Target, a TIGR04540 family protein from Clostridium: MRAKYKNPKDLGISLKDLVDLYQDNLMEFDHLEEKVTKIVEASKEIFYKNGKIATKIADILEPERIEIINGILAEK

Starting minibinder, 75 residues: PSAPVRGARLHLFLARNFVAANEGEPELPELERLIRELERALEQQDPAFEEITIQAMRERQTLFRVFRDRRRRAQ

Folding the sequences together gives this model.
């Protein structure tokens, strides 16, 4: 997994894959927290558009994964 | 709280919201049972809370898929 992404599709797929690993019990929650936080912070300008998750990324993640990611990011 | 407890609390919150958003659906009772078990396990500091968290997470994931497919067919 890259720490910084250049396009929204790659970012969305990478976050989706991380959440899937966690949900398949292949990654612990603290590892997911760390990875998601680092990736989003490093690529904020691609992840966020107009104060919300960019539409292309949201479409890739789908509502369930978005809820998990938002819960992690709200923890700061 | 520890990382496992933070994860459990997140999934409890998500599961409660899911049930509230889908009130009345006949598939919810198993998730509702898991919510009650997770609440009990966290309150009692029962180490089974980690396994119950996984079960609740997987049940919610299944229901997401079931309801999505039903809505697509209804259109």
């Amino acid at each position: 997994m890259r720490a910084k992404y250049k396009n929204p599709k790659d970012l969305g797929i990478s976050l989706k894959d991380l959440v899937d690993l966690y949900q398949d019990n292949l990654m612990e929650f603290d590892h997911l927290e760390e990875k998601v936080t680092k990736i989003v912070e490093a690529s904020k300008e691609i992840f966020y558009k107009n104060g919300k998750i960019a539409t292309k990324i949201a479409d890739i993640l789908e509502p369930e994964r978005i809820e998990i990611i938002n819960g992690i990011l709200a923890e700061k | 709280p520890s990382a496992p407890v933070r994860g459990a609390r997140l999934h409890l919150f998500l599961a409660r919201n899911f049930v509230a958003a889908n009130e009345g659906e006949p598939e919810l009772p198993e998730l509702e049972r898991l919510i009650r078990e997770l609440e009990r396990a966290l309150e009692q500091q029962d180490p089974a809370f980690e396994e119950i968290t996984i079960q609740a997470m997987r049940e919610r994931q299944t229901l997401f898929r079931v309801f999505r497919d039903r809505r697509r067919r209804a259109q």

All structures and changes in binding described here were computed, not measured.

## Design 1

With H11F+L14R+F64N in place, the binder was predicted to bind the target worse than the starting design, which remained the incumbent. On binder helix 1, H11 had hydrogen-bonded to target Y22 and rested against I68, while L14 had covered target E67 and I68. On helix 3, F64 had lain against target P63 and E64.

The variant could not be placed reliably, so its contacts were unknown. Phenylalanine cannot supply histidine's hydrogen bond, and arginine may have suited the nonpolar target I68 poorly, but neither effect was isolated.

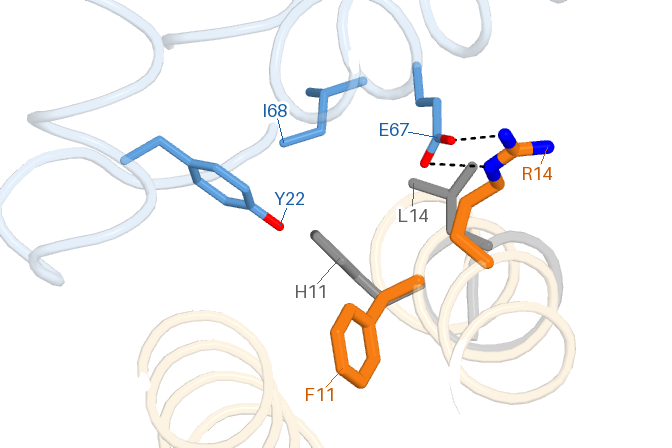
L14R and H11F near target Y22, E67 and I68, with old side chains in gray, new ones in orange and target residues in blue. The close-ups each come from a single predicted structure, whose polar contacts are dashed; the description keeps to bonds found in a majority of the models.

## Design 2

When A3P+R58V+F64I was introduced, the modelled complex was weaker than the incumbent's. Binder A3, early in helix 1, had sat against target D30, and R58 on helix 3 had only grazed target Q23, D24 and N25. No dependable binding arrangement emerged. Proline lacks a backbone NH and β-branched side chains fit helices less comfortably, so the cost may have involved the binder's own structure as well as the loss of the F64 ring.

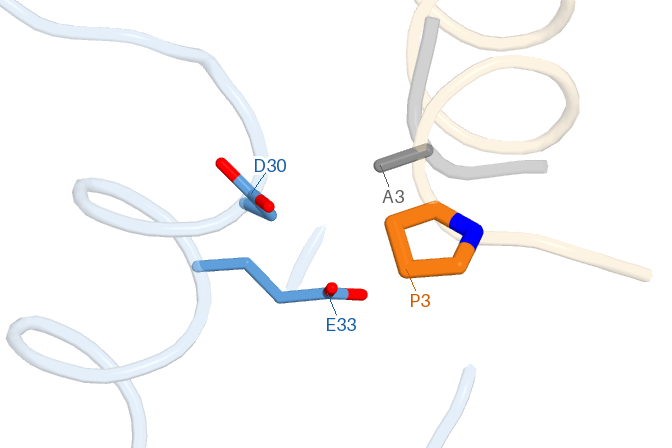
A3P beside target D30 and E33.

## Design 3

The A3H+Q61K+F64K variant's predicted engagement with the target faded, and it was dropped. Binder Q61 on helix 3 had hydrogen-bonded to target Q23 and leaned on target E64. The mutations put two lysines on this helix and a bulkier side chain where A3 had met target D30. With the variant's position uncertain, contacts could not explain the result, though adding positive charge near an acidic patch was evidently not enough.

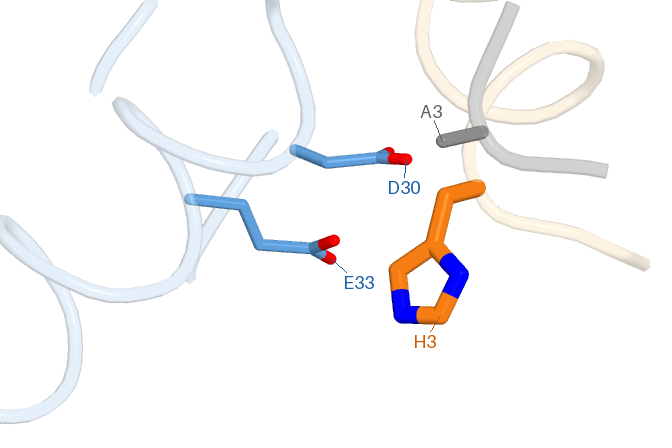
A3H beside target D30 and E33.

## Design 4

The G7A+H11R+M57F+R58G variant's computed affinity decreased, leaving the starting design as the incumbent. Binder G7 had just reached target F29, while H11 and M57 had both met target Y22, with M57 also touching Q23. The prediction did not settle on a complex. Arginine and phenylalanine may have crowded target Y22, and glycine may have loosened binder helix 3.

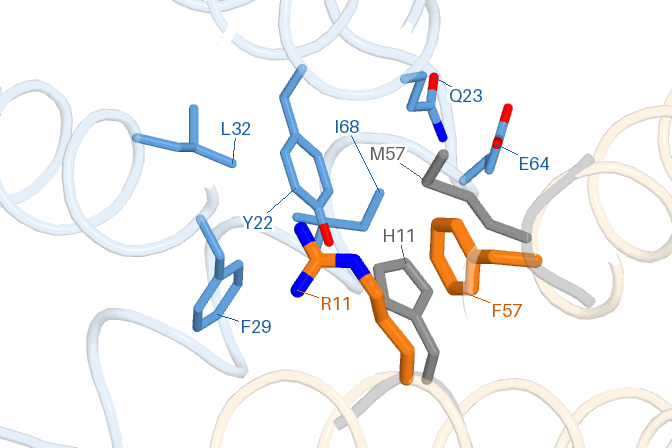
H11R and M57F, with the variant laid onto the earlier design's pose, near target Y22, Q23, F29 and I68.

## Design 5

G7A+L14M+Q61R+F64E improved predicted binding, and this design became the incumbent. The new methyl group of binder A7 settled against target F29, and M14 kept leucine's contacts with target E67 and I68. Binder R61 gave up the hydrogen bond to target Q23 but lay along that residue and formed a salt bridge with target E64.

There were apparent costs. Binder E64 traded the phenylalanine's packing for a like charge near target E64, H11 left target I68, and R60 lost its salt bridge to target E67. The added packing at target F29 and the new ion pair may have outweighed these, although no single mutation could be credited.

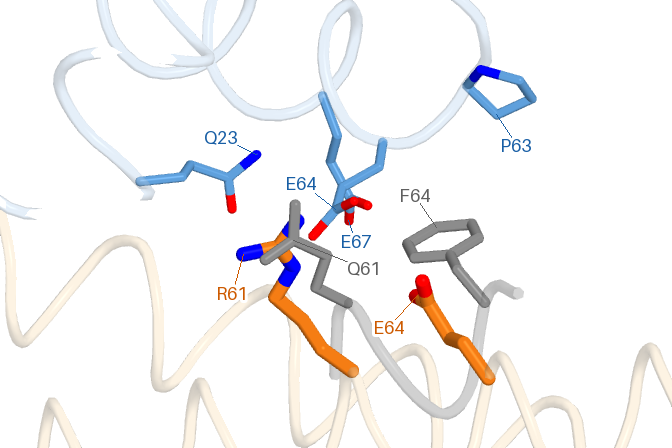
Q61R and F64E with target Q23, P63, E64 and E67.

## Design 6

With H11N+R60M+R61Q in place, the binder was expected to bind worse than the incumbent, and the mutations were not kept. Binder N11 preserved the hydrogen bond to target Y22, and M57 gained contact with that ring. However, R60 and R61 had both paired with target E64 in the incumbent, whereas M60 found no lasting partner and Q61 only brushed target Q23. Removing both positive charges from this acidic surface was the likeliest cause.

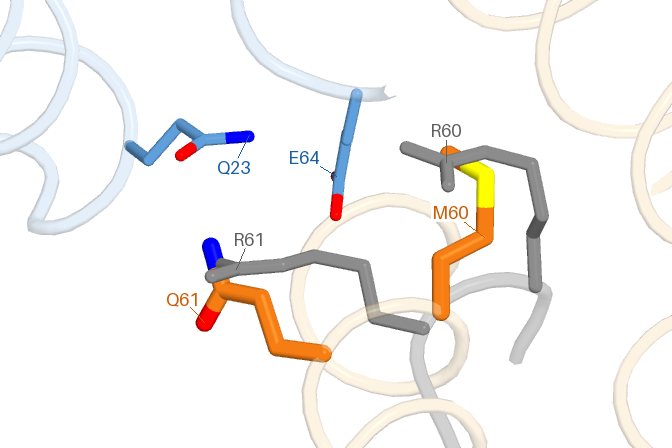
R61Q and R60M with target Q23 and E64.

## Design 7

When H11A+E50K+E59T was introduced, the predicted complex was tighter, making this the incumbent. Binder A11 lost the hydrogen bond to target Y22, and positions 50 and 59 on helix 3 had no consistent target contact before or after.

The gains appeared elsewhere. Binder R60 hydrogen-bonded to target Q23, while R61 stopped packing against target E64, bonded to the backbone of Q23 and formed a salt bridge with D24. A smaller residue at position 11 may have let the helices settle differently, or shedding two glutamates may have suited the acidic site. Either way, the bond to target Y22 was dispensable here.

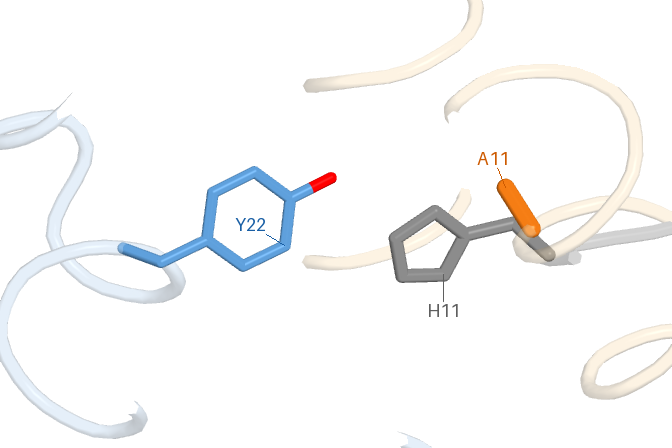
H11A beside target Y22.

## Design 8

The A7F+M57L+R61N variant's modelled engagement fell sharply, and the incumbent stayed. Binder A7 had fitted against target F29, M57 had made only glancing contacts, and R61 had held target Q23 and D24. No trustworthy placement was found for the variant. Phenylalanine was plausibly too large for the space alanine filled, and the short, neutral asparagine could not reproduce arginine's salt bridge.

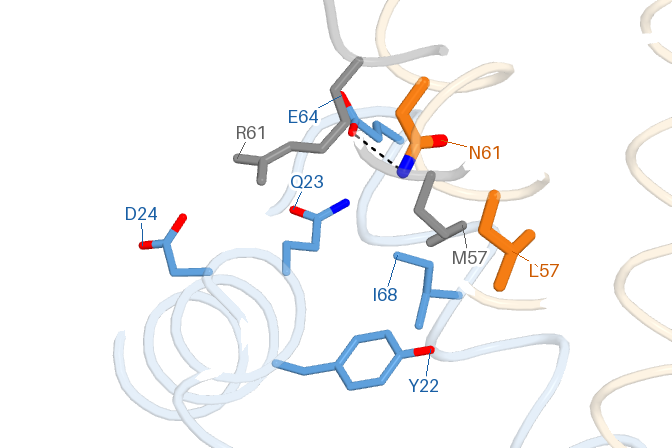
R61N and M57L among target Y22, Q23, D24, E64 and I68.

## Design 9

The F13A+M14A+E64D variant's predicted affinity decreased greatly, so it was set aside. On binder helix 1, F13 had rested on target E67, and M14 on E67 and I68. Cutting both back to alanine probably removed much of the cover over this target helix, though the new complex was too uncertain to confirm it. Aspartate kept the negative charge at binder position 64 on a shorter side chain, and its effect could not be separated.

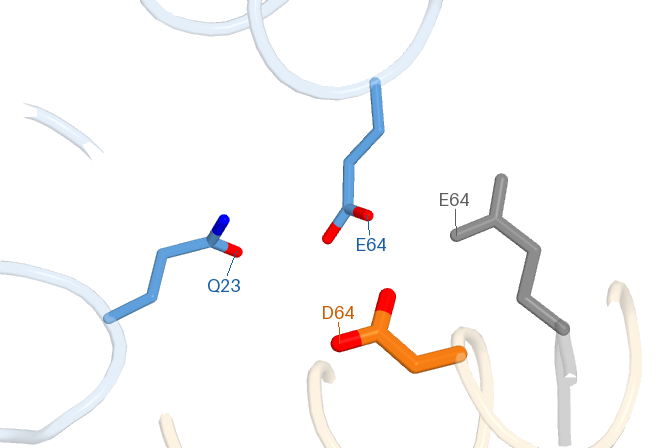
E64D, with the variant laid onto the earlier design's pose, near target Q23 and E64.

## Design 10

L10V+R60H+E64A made computed binding much worse and was not carried forward. Binder L10 on helix 1 had spanned the hydrophobic target residues F29 and I68, while R60 had engaged target Q23 and E64. The variant had no well-defined position on the target. Valine may have been too short to span that patch, and histidine was unlikely to keep arginine's salt bridge. Removing the like charge at binder position 64 did not rescue the combination.

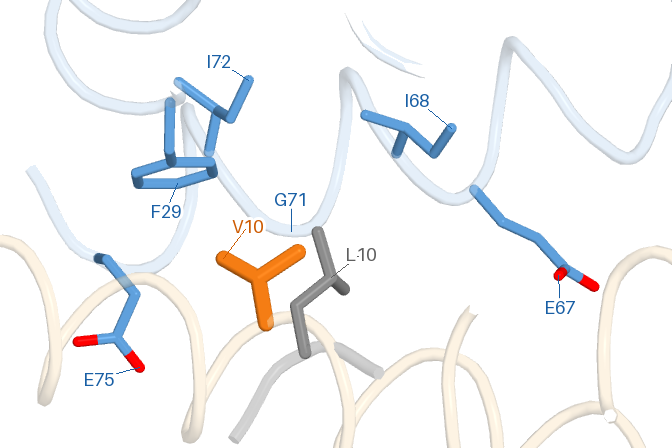
L10V facing target F29, I68, G71 and I72.

## Design 11

With L10I+M14I+L28F in place, the binder was predicted to bind far worse, and the incumbent was retained. Binder L10 and M14 had both met target I68, whereas L28 on helix 2 had made no stable contact. The new contacts could not be determined. Isoleucine kept positions 10 and 14 hydrophobic but branches next to the backbone, suggesting that shape mattered as well. An effect of L28F on the binder's fold was also possible.

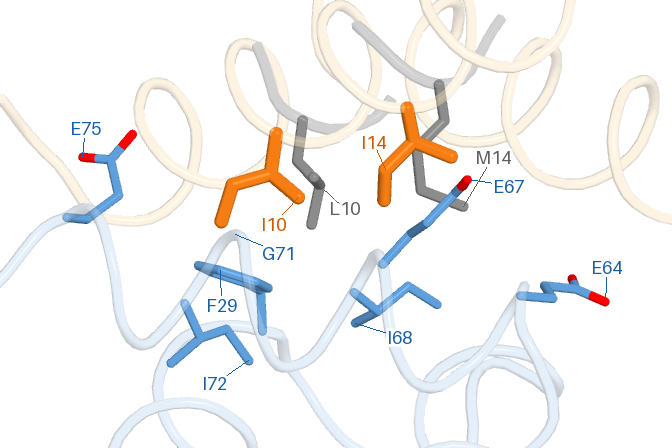
L10I and M14I facing target F29, E67, I68 and G71.

## Design 12

When E32K+E37Q+R60L was introduced, the modelled complex was tighter, and this design became the incumbent. Binder positions 32 and 37 on helix 2 had no persistent target contact in either form. L60 had none either, giving up arginine's interactions with target Q23 and E64.

Elsewhere, binder M57 came to rest on target I68, and R61 gained a salt bridge to target D20 while losing its bond to the Q23 backbone. Binder N17 lost a hydrogen bond to target E67, which now lay near the like charge of binder E64. The gains at M57 and R61 may have compensated, but the contacts did not clearly explain the improvement.

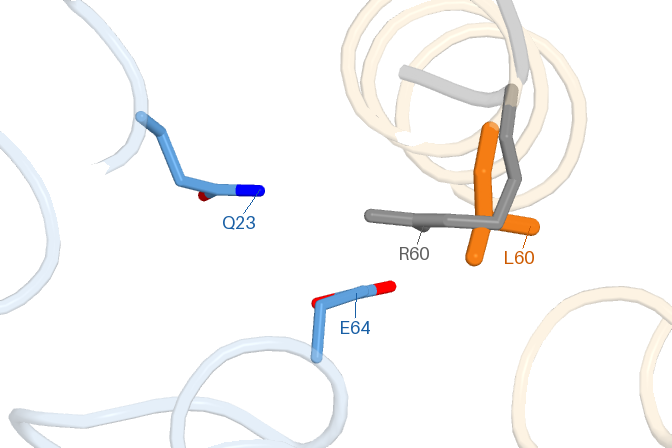
R60L with target Q23 and E64.

## Design 13

The K50E+L60N+E64V+F67L variant's predicted engagement dropped steeply, and it was discarded. Of these helix 3 residues, only binder E64 had consistently touched the target, lying against target E64 and near E67 despite their shared charge. The variant could not be positioned with confidence, and the old contacts explained little. Asparagine and valine may have destabilized the helix, while K50E may have reduced attraction to the acidic site.

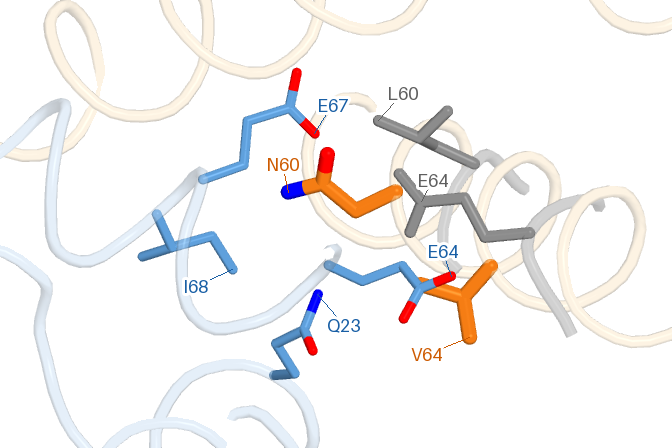
E64V and L60N, with the variant laid onto the earlier design's pose, near target Q23, E64, E67 and I68.

## Design 14

The M14N+N17Q+E64K variant's computed affinity decreased greatly, leaving the incumbent in place. Binder M14 had covered target E67 and I68, and N17 no longer had a regular partner. Lysine at binder position 64 looked complementary to target E64 and E67, yet no reliable complex resulted. A short polar residue at position 14 may have cost more than the charge reversal could return, or the lysine itself may have been unfavorable.

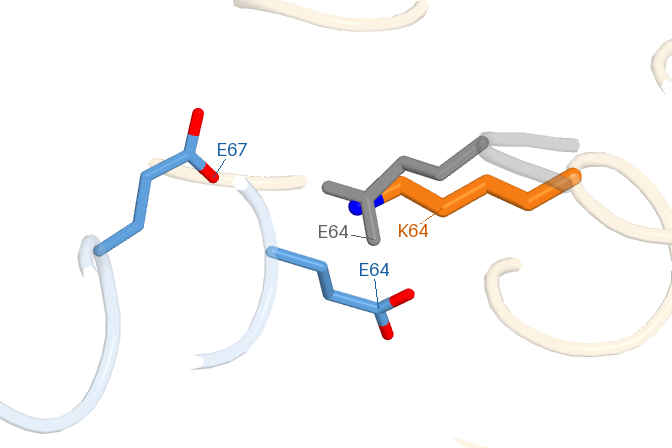
Binder mutation E64K near target E64 and E67.

## Design 15

R6I+M14I+M57Q+T59A worsened predicted binding and was not kept. Binder R6 on helix 1 had lain along target F29 and formed a salt bridge with E33, while M14 and M57 had both touched target I68. The variant adopted a different pose, in which I6, I14 and Q57 made no sustained contact and A59 met target L26. Losing the ion pair and the nonpolar packing together probably left too little to hold the earlier orientation.

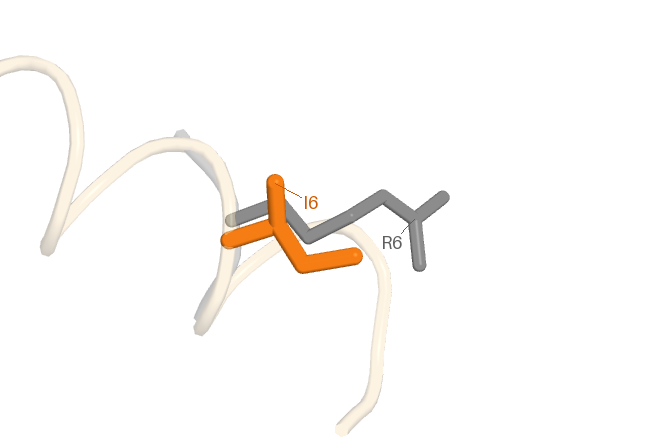
R6I, with the old binder laid onto the new pose and no target residue close enough to be drawn.

## Design 16

With F13R+K50E+T59E+E64V in place, the binder was expected to bind far worse, and the incumbent stood. Binder F13, K50 and T59 had no lasting target contacts in the incumbent, while E64 had lain against target E64. The variant's placement was unresolved, so contacts gave no clear explanation. Restoring the glutamates removed in design 7 may have brought back longer-range repulsion, although F13R or E64V could equally have been responsible.

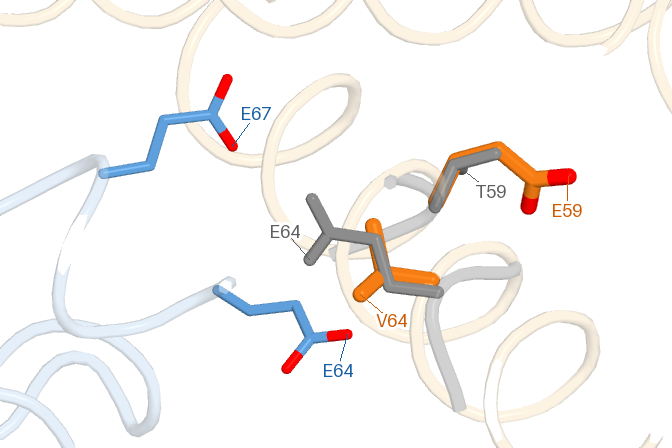
E64V and T59E, with the variant laid onto the earlier design's pose, near target E64 and E67.

## Overall best

Design 12 was the best, with far better predicted binding than the start and a confidently modelled interface. It carried G7A+H11A+L14M+E32K+E37Q+E50K+E59T+R60L+Q61R+F64E, accumulated in designs 5, 7 and 12.

Final sequence: PSAPVRAARLALFMARNFVAANEGEPELPELKRLIRQLERALEQQDPAFKEITIQAMRTLRTLERVFRDRRRRAQ

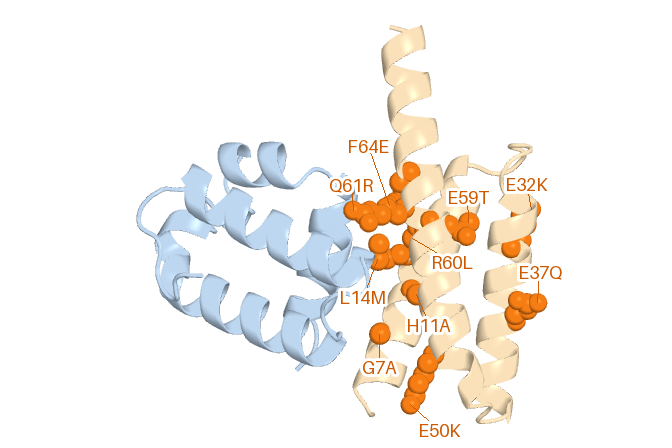
The whole final complex, with the target in pale blue, the binder in pale orange and side chains that differ from the start as orange spheres.

## What the predictions favored

Mutations always came in groups, so the preferences at each position were inferred. The predictions favored a closely fitted nonpolar surface over target F29 and I68: a small alanine at binder position 7, leucine at 10, and flexible methionines at 14 and 57. Binder A3 added a small contact with target D30.

Around that patch, they favored long, positively charged side chains that could both pack and pair. Binder R6 lay on target F29 and reached E33, while R61 lay on target Q23 and reached D20 and D24. The polar contacts of binder H11 and R60 could be given up, and both later improvements also removed glutamates outside the interface.

Charge matching alone was an incomplete guide. Binder E64 sat near target E64 and E67, yet every design that replaced it had much weaker predicted binding. Binder R68, which paired with target E62 and E64, may have offset the repulsion.

The changes to avoid, on these predictions, were a bulky ring at binder position 7, short, polar or β-branched replacements at 10 and 14, and loss of the arginines at 6 and 61.